Engineer: How does a nanobody grip a surface of helices and strand edges, where greasy side chains sit among charged ones and exposed backbone? The target is a bacterial type II toxin-antitoxin mRNA interferase toxin of the RelE/StbE family.

Target: MDKPCEVYASKRFERQLNKLPRYIQSSIQAWVASVEEEGVRKVRLLKGYHDEPLRGKRRGERSVRLSRAYRLFYTEDEHESFLIIRILEVNKHDY

Starting nanobody: QVKLEESGGGLVQAGGSLRLSCAASGRSIVFYDMGWFRQTPGKERELVAAIESIGSDTHYADSVKGRFTISRDNAKSTVYLQMNSLKPEDTAVYYCAAIRRTLNEEYWGPGTQVTVSS

The predicted pose of the binder on its target:
Amino acid sequence: MDKPCEVYASKRFERQLNKLPRYIQSSIQAWVASVEEEGVRKVRLLKGYHDEPLRGKRRGERSVRLSRAYRLFYTEDEHESFLIIRILEVNKHDY
Amino acid sequence: QVKLEESGGGLVQAGGSLRLSCAASGRSIVFYDMGWFRQTPGKERELVAAIESIGSDTHYADSVKGRFTISRDNAKSTVYLQMNSLKPEDTAVYYCAAIRRTLNEEYWGPGTQVTVSS
């Protein structure tokens, strides 16, 4: 049985949020709800999110595809009885 | 672990305006549905306006549509209720609430009195 997940926002993510397109805000809301209801590791299996670990300077972080252009970056940390999921930022990528 | 504090209440004449603020501390409100509720003595607390987590989708009681506007400023951890064209029937204690159903969390402020005189 997966540990419950609690999702937190970094200050950087908080500052970005109102500047993001509405459809991206909705995608983030859906992802957060799924992570807290189903667990991040189950959500990670959904192919559409392309959840993958980062390397190099961002080692220990993971990214999730919200759309063709936007990715969400987060960390996972184990804390006693639950997982702490911290959203670091959402970035736009050009093709 | 979210503490809510309302402000901006007071006495105003019918037709006037007030702006309520709800300051949140402790934890970020980004992932909380935020709402304003009101209660008159002897009646149940009723929803006035709500604004969903993350996004800006809003919902209003029929009695306040077109007159009240809820908004949130996540960077300031504050939720607002702009109340225009106030009527005596808007007189109540107004409460701010933060709700996060996925974590079974519900927080309430102590309330602020709004009194609309004829």
């Amino acid at each position: 049985m997966d540990k419950p997940c609690e999702v937190y926002a970094s200050k950087r993510f908080e500052r970005q949020l109102n500047k993001l397109p509405r459809y991206i805000q909705s995608s983030i809301q859906a992802w957060v709800a799924s992570v807290e209801e189903e667990g991040v590791r189950k959500v990670r299996l959904l192919k559409g999110y392309h959840d993958e670990p980062l390397r190099g300077k961002r080692r220990g972080e993971r990214s999730v595809r919200l759309s063709r252009a936007y990715r969400l970056f987060y960390t996972e940390d184990e804390h006693e009885s639950f997982l702490i999921i911290r959203i670091l930022e959402v970035n736009k990528h050009d093709y | 672990q979210v503490k809510l504090e309302e402000s901006g209440g007071g006495l105003v004449q019918a037709g006037g305006s007030l702006r309520l603020s709800c300051a949140a501390s402790g934890r970020s409100i980004v992932f909380y549905d935020m709402g304003w509720f009101r209660q008159t003595p002897g009646k149940e607390r009723e929803l006035v306006a709500a604004i969903e987590s993350i996004g800006s989708d809003t919902h209003y009681a029929d009695s306040v549509k077109g007159r009240f506007t809820i908004s949130r400023d996540n960077a300031k951890s504050t939720v607002y209720l702009q109340m225009n064209s106030l009527k005596p029937e808007d007189t109540a204690v107004y409460y701010c609430a933060a709700i996060r159903r996925t974590l079974n969390e519900e927080y309430w402020g102590p309330g602020t009195q709004v009194t609309v005189s004829s």

Analyst: It has to cover the greasy parts while finding partners for the polar groups it buries. All structures and binding outcomes here are computed predictions, not assay measurements. Numbering runs sequentially along each chain, without an antibody scheme. Each candidate is compared with the parent, the best design so far.

Engineer: The binder's F31, in CDR1, nestles among target V7, Y8, A9, F13, V32 and I87, while S53 in CDR2 hydrogen-bonds to target Q29. Is F31W+S53K likely to make the binder stickier?

Analyst: No, likely less sticky. The complex has no reliable predicted arrangement. Both side chains grow, so crowding is plausible, but neither can be blamed alone.

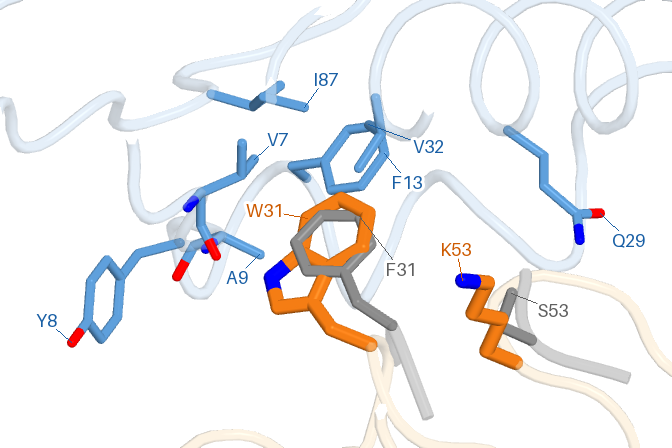
F31W+S53K near target V7, Y8, F13, Q29 and V32, with old side chains gray, new ones orange and target residues blue. Dashes in these pictures mark polar contacts in a single prediction; some don't hold up in repeat predictions, and the text doesn't count them.

Engineer: I54 in CDR2 rests against target L17, Q25, I28 and Q29, and L103 in CDR3 against target E6 and E36. Is I54H+L103K something I'd regret ordering?

Analyst: Probably; predicted binding gets worse, and the binder's placement is uncertain. Both mutations trade hydrocarbon for polar groups, which may weaken packing even though lysine complements nearby acids.

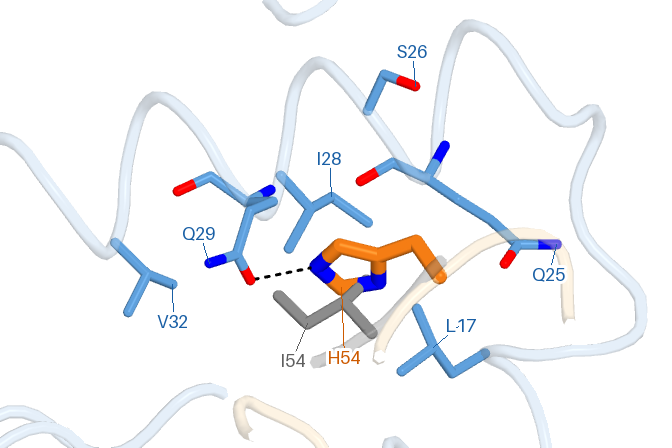
I54H with target L17, Q25, I28 and Q29.

Engineer: G55 in CDR2 only grazes target Q25. Does G55L improve predicted binding?

Analyst: Yes, greatly. Leucine lies against target R22, Q25, S26 and Q29, and its backbone hydrogen-bonds to R22. It probably fills space that glycine leaves empty, since even polar side chains offer carbon to pack against. This becomes the parent.

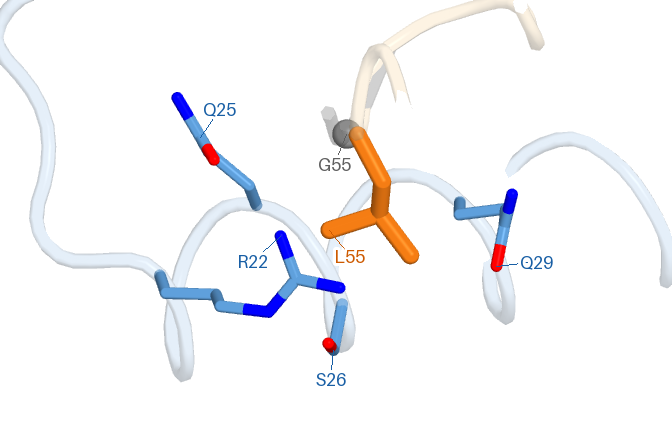
G55L with target R22, Q25, S26 and Q29.

Engineer: T102 in CDR3 hydrogen-bonds to target E36 and touches both E36 and E37. Is T102R an upgrade?

Analyst: No, a predicted downgrade. Arginine reaches target A33 and forms a salt bridge with E37, but gives up the E36 contacts. In this parent, an exposed charge pair apparently doesn't repay that loss.

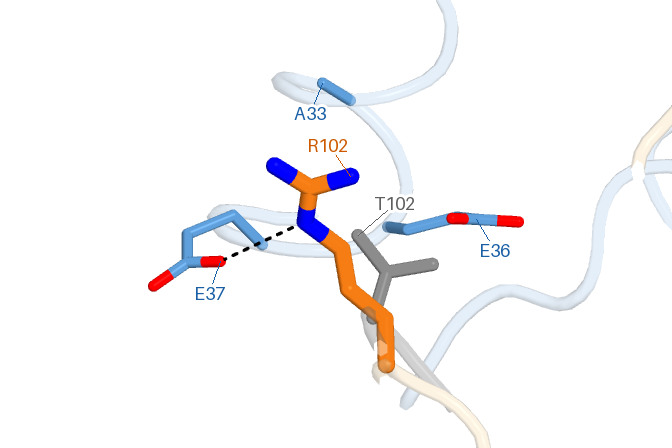
T102R with target A33, E36 and E37.

Engineer: Back to the binder's F31, in its cluster around target V7, F13 and I87. Is F31S likely to make it stickier?

Analyst: No, likely far less sticky, with no dependable binding geometry. This single mutation suggests that the phenyl ring is an anchor, covering a hydrophobic patch that small, polar serine cannot.

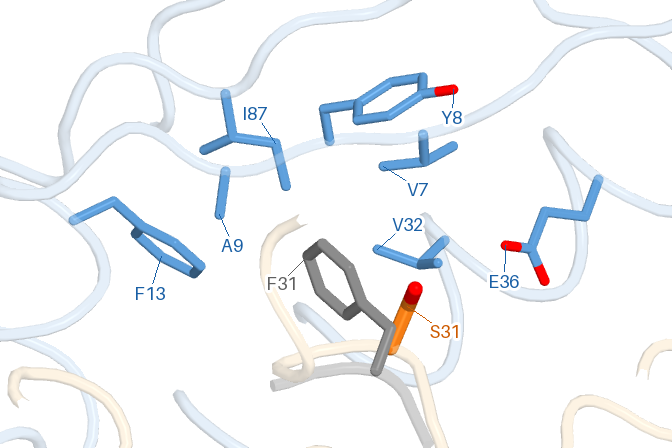
F31S with target V7, Y8, A9, F13, V32 and I87.

Engineer: The binder's L55 covers target R22, Q25, S26 and Q29, and L103 meets target E6 and E36. Would I regret ordering L55F+L103Y?

Analyst: Probably; predicted binding gets much worse. F55 keeps leucine's neighbors but loses the backbone bond to R22. Y103 adds packing on target Y8 and hydrogen bonds to E36 and the V7 backbone. Despite some gains elsewhere, binder D57 loses its salt bridge to R22, and T102 lets go of E36. The bulkier ring may unsettle CDR2, though this pair cannot establish that.

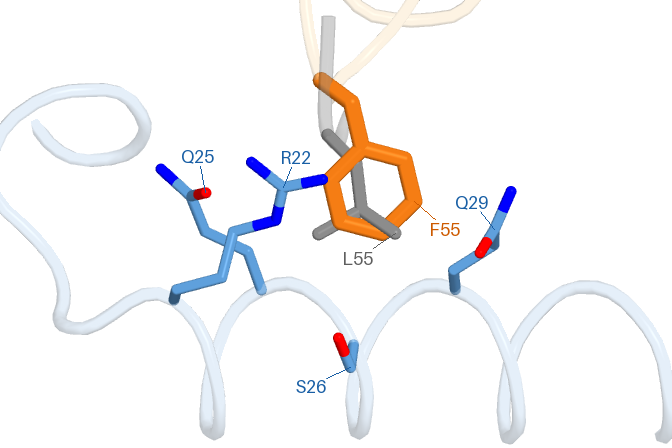
L55F with target R22, Q25, S26 and Q29.

Engineer: E52 in CDR2 has no lasting target contact. R100 in CDR3 forms a salt bridge with target E36 and hydrogen-bonds to the V7 backbone. Does E52T+R100K improve binding?

Analyst: No, it's predicted to be roughly neutral, so the parent stays. T52 also makes no steady contact. Lysine loses the V7 bond but keeps the salt bridge, suggesting that positive charge does much of the work here.

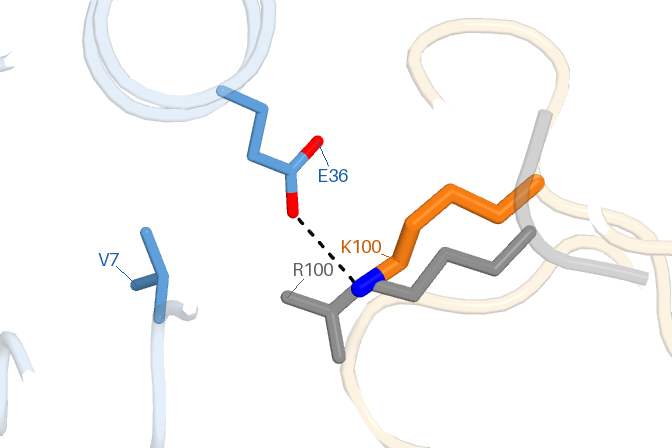
R100K with target V7 and E36.

Engineer: Is L103M an upgrade, given that the leucine leans on target E6 and E36?

Analyst: No, a predicted downgrade. Methionine touches the same residues, while over in CDR2, L55 loses its backbone bond to target R22. Greater flexibility without new partners may be a cost, but the local contacts don't explain the result.

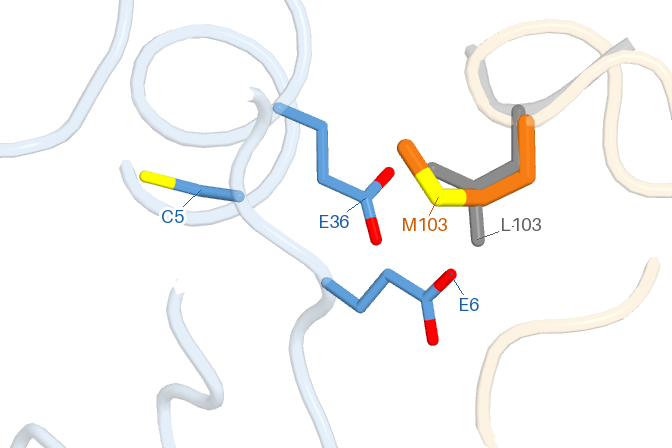
L103M with target C5, E6 and E36.

Engineer: V30 in CDR1 touches target E14, and R100 holds target V7 and E36. Is V30H+R100W likely to make the binder stickier?

Analyst: No, likely far less sticky, and no trustworthy pose emerges. Tryptophan removes the charge that arginine and lysine both offer E36, while histidine could crowd the neighboring anchor. Either might be responsible.

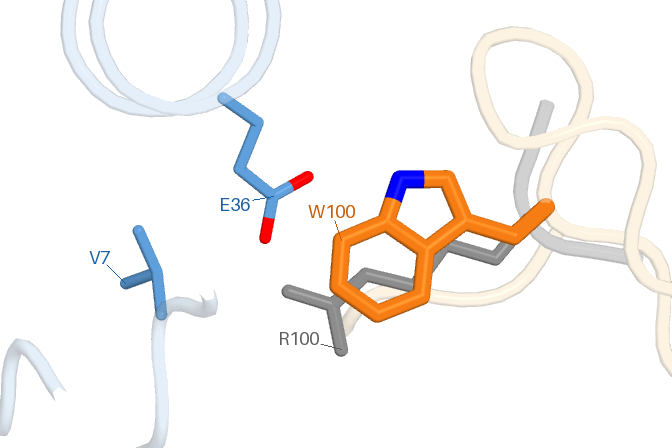
R100W with target V7 and E36, the variant overlaid on the earlier design's pose.

Engineer: S28 in CDR1 hydrogen-bonds to target E14, and L103 still sits against target E6 and E36. Is S28T+L103Y an order I'd regret?

Analyst: No, it improves predicted binding. T28 bonds to the target's A9 backbone and packs against K11 and E14. Y103 again adds Y8 packing and bonds to E36 and the V7 backbone. Binder I29 gains a backbone bond to E14, and V30 reaches target F13 and L17, although T102 loses its hold on E36 and E37.

Both new side chains combine packing with a hydroxyl, which plausibly suits exposed backbone. The credit can't be divided yet, but tyrosine evidently isn't harmful in every setting. This is the new parent.

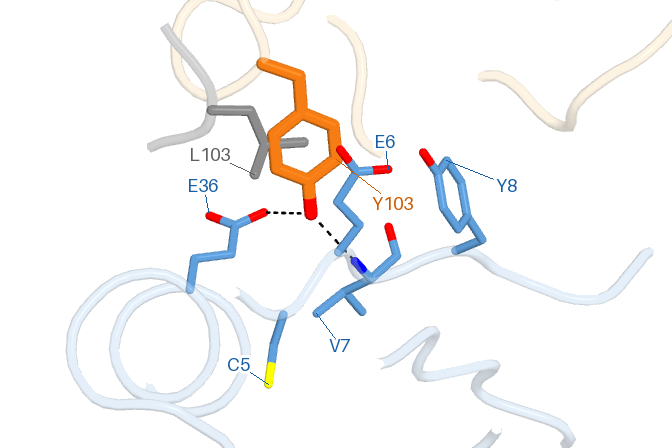
L103Y with target E6, V7, Y8 and E36.

Engineer: S56 in CDR2 has no steady partner, and T102 now only brushes target E36. Does S56D+T102R improve binding?

Analyst: No, the prediction is roughly neutral, and the parent is unchanged. D56 hardly reaches target N18. R102 packs against E36 and bonds to its backbone, without a salt bridge to E37. Those gains may be small, or the aspartate may offset them.

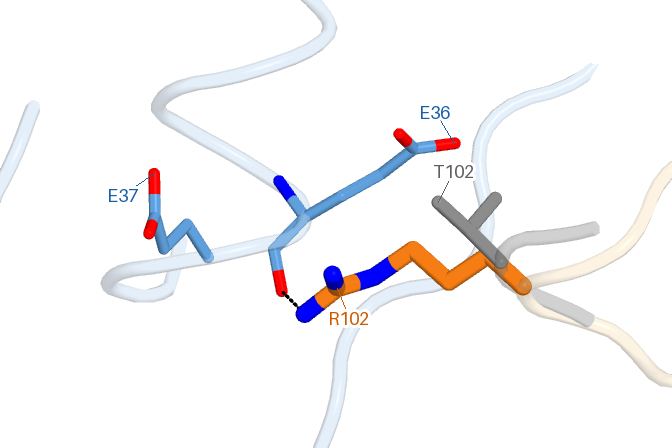
T102R with target E36 and E37.

Engineer: The binder's T28 bonds to the target's A9 backbone and touches K11 and E14. E105 in CDR3 just skims target Y8. Is T28Y+E105T an upgrade?

Analyst: No, a large predicted downgrade. Y28 keeps the packing but loses the A9 bond, probably because its hydroxyl sits too far out. T105 makes no stable contact. Binder Y103 also leaves Y8, and framework S77 loses a bond to target E14. Either mutation could contribute.

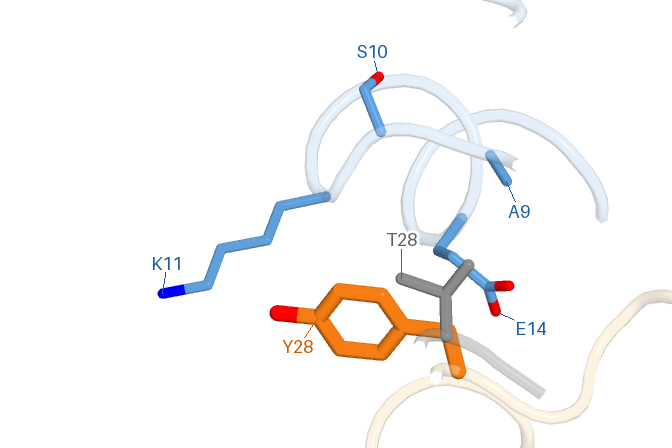
T28Y with target A9, S10, K11 and E14.

Engineer: The binder's Y103 packs against target E6, Y8 and E36, with hydrogen bonds to V7 and E36. Is Y103I likely to make it stickier?

Analyst: No, likely much less sticky. Isoleucine retains only the E36 packing, and in CDR1, T28 loses its A9 bond and I29 its E14 bond. This isolates tyrosine's value in this parent: its ring and hydroxyl seem to secure the strand edge and help seat the neighboring loop.

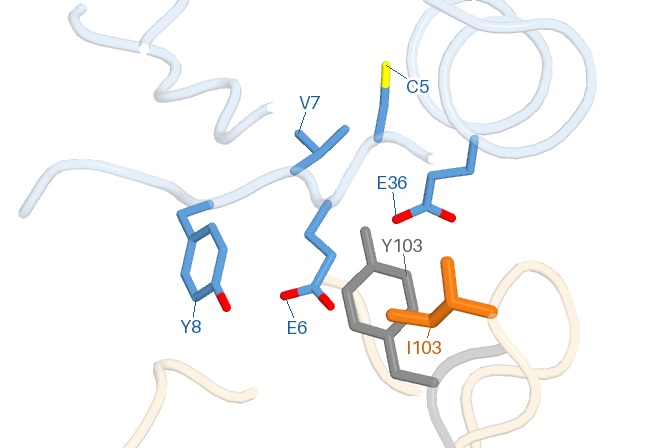
Y103I with target E6, V7, Y8 and E36.

Engineer: With binder T28 against target A9, K11 and E14, and I54 against target L17, Q25 and Q29, would I regret ordering T28Y+I54L?

Analyst: Probably; predicted binding gets much worse. Y28 spreads across target A9, S10, K11 and E14, yet again lacks the backbone bond. L54 loses Q25, and binder V30 and S77 both lose E14. Tyrosine at 28 looks suspect, though it never appears alone.

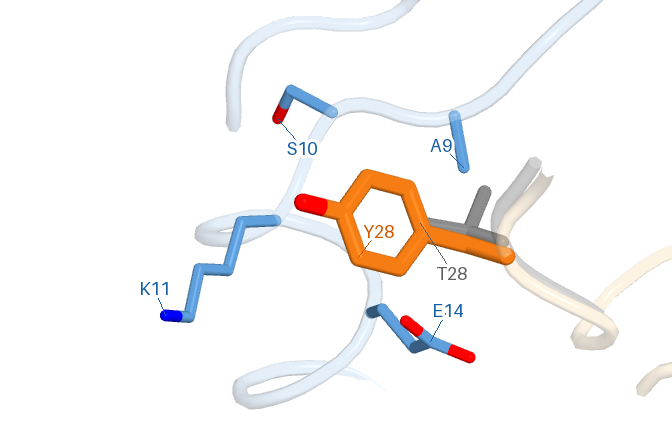
T28Y with target A9, S10, K11 and E14.

Engineer: Y32 in CDR1 has no persistent target contact, and binder E105 scarcely meets target Y8. Does Y32F+E105A improve binding?

Analyst: No, it makes predicted binding far worse. Neither replacement holds the target, but binder T28 loses A9 and K11, and I29 loses its bond to E14. The original residues may support the loops' shape, an inference that their direct contacts cannot confirm.

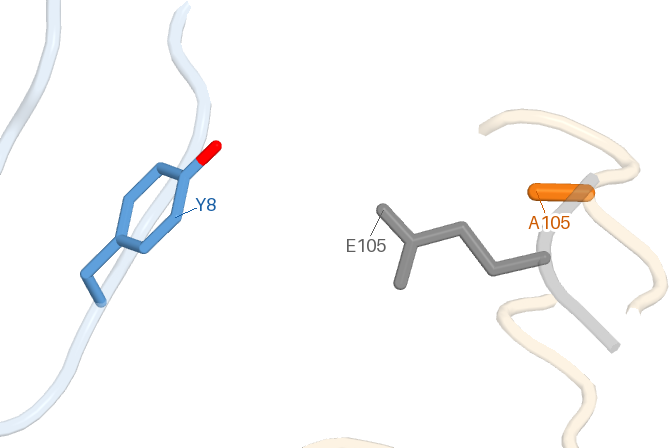
E105A with target Y8.

Engineer: I29 in CDR1 hydrogen-bonds through its backbone to target E14, while T102 remains at the fringe of target E36. Is I29V+T102R an upgrade?

Analyst: Yes, a predicted upgrade, and it is carried forward. V29 only brushes E14, but R102 packs against E36, bonds to its backbone and forms a salt bridge with E37. Arginine may pay off now because threonine has little left to lose. Still, it gives no net gain alongside S56D, so valine may matter too.

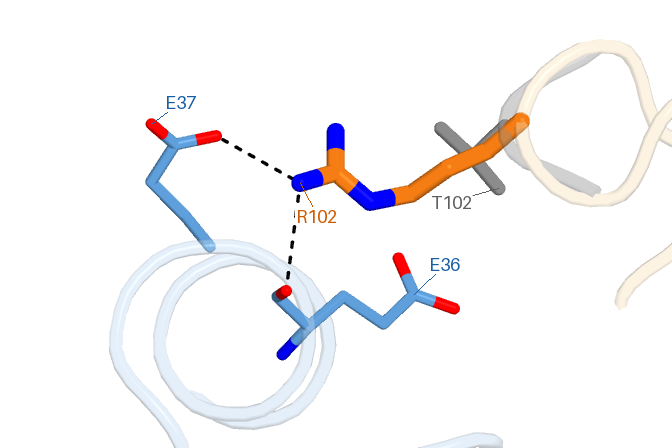
T102R with target E36 and E37.

Engineer: Which design comes out best overall?

Analyst: That last candidate, carrying S28T+I29V+G55L+T102R+L103Y. It is predicted to bind far better than the start, with a confidently modelled interface.

Final nanobody: QVKLEESGGGLVQAGGSLRLSCAASGRTVVFYDMGWFRQTPGKERELVAAIESILSDTHYADSVKGRFTISRDNAKSTVYLQMNSLKPEDTAVYYCAAIRRRYNEEYWGPGTQVTVSS

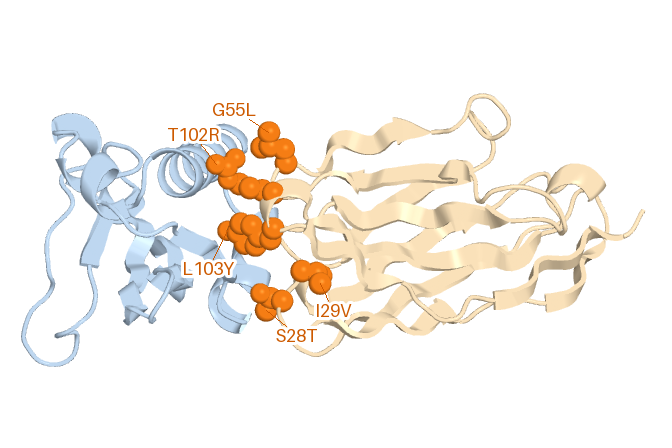
The final complex, with the target pale blue, the binder pale orange and side chains that differ from the start as orange spheres.

Engineer: So what does this target want from a binder?

Analyst: The predictions favor phenylalanine at binder position 31, anchored in the patch around target V7, F13 and I87, with V30 alongside. In CDR2, they favor aliphatic I54 and L55 against the helices, with D57 pairing with target R22. At the strand edge, they favor side chains that both pack and hydrogen-bond: compact threonine at 28 and tyrosine at 103. Target E36 and E37 suit positive charge at binder position 100 and, depending on the surrounding residues, arginine at 102.

The predictions argue against serine at 31 and methionine or isoleucine at 103. More tentatively, since the evidence comes from paired mutations, avoid bulky rings at 28, 30, 55 and 100, and changes to binder Y32 and E105, which may matter despite making little or no contact.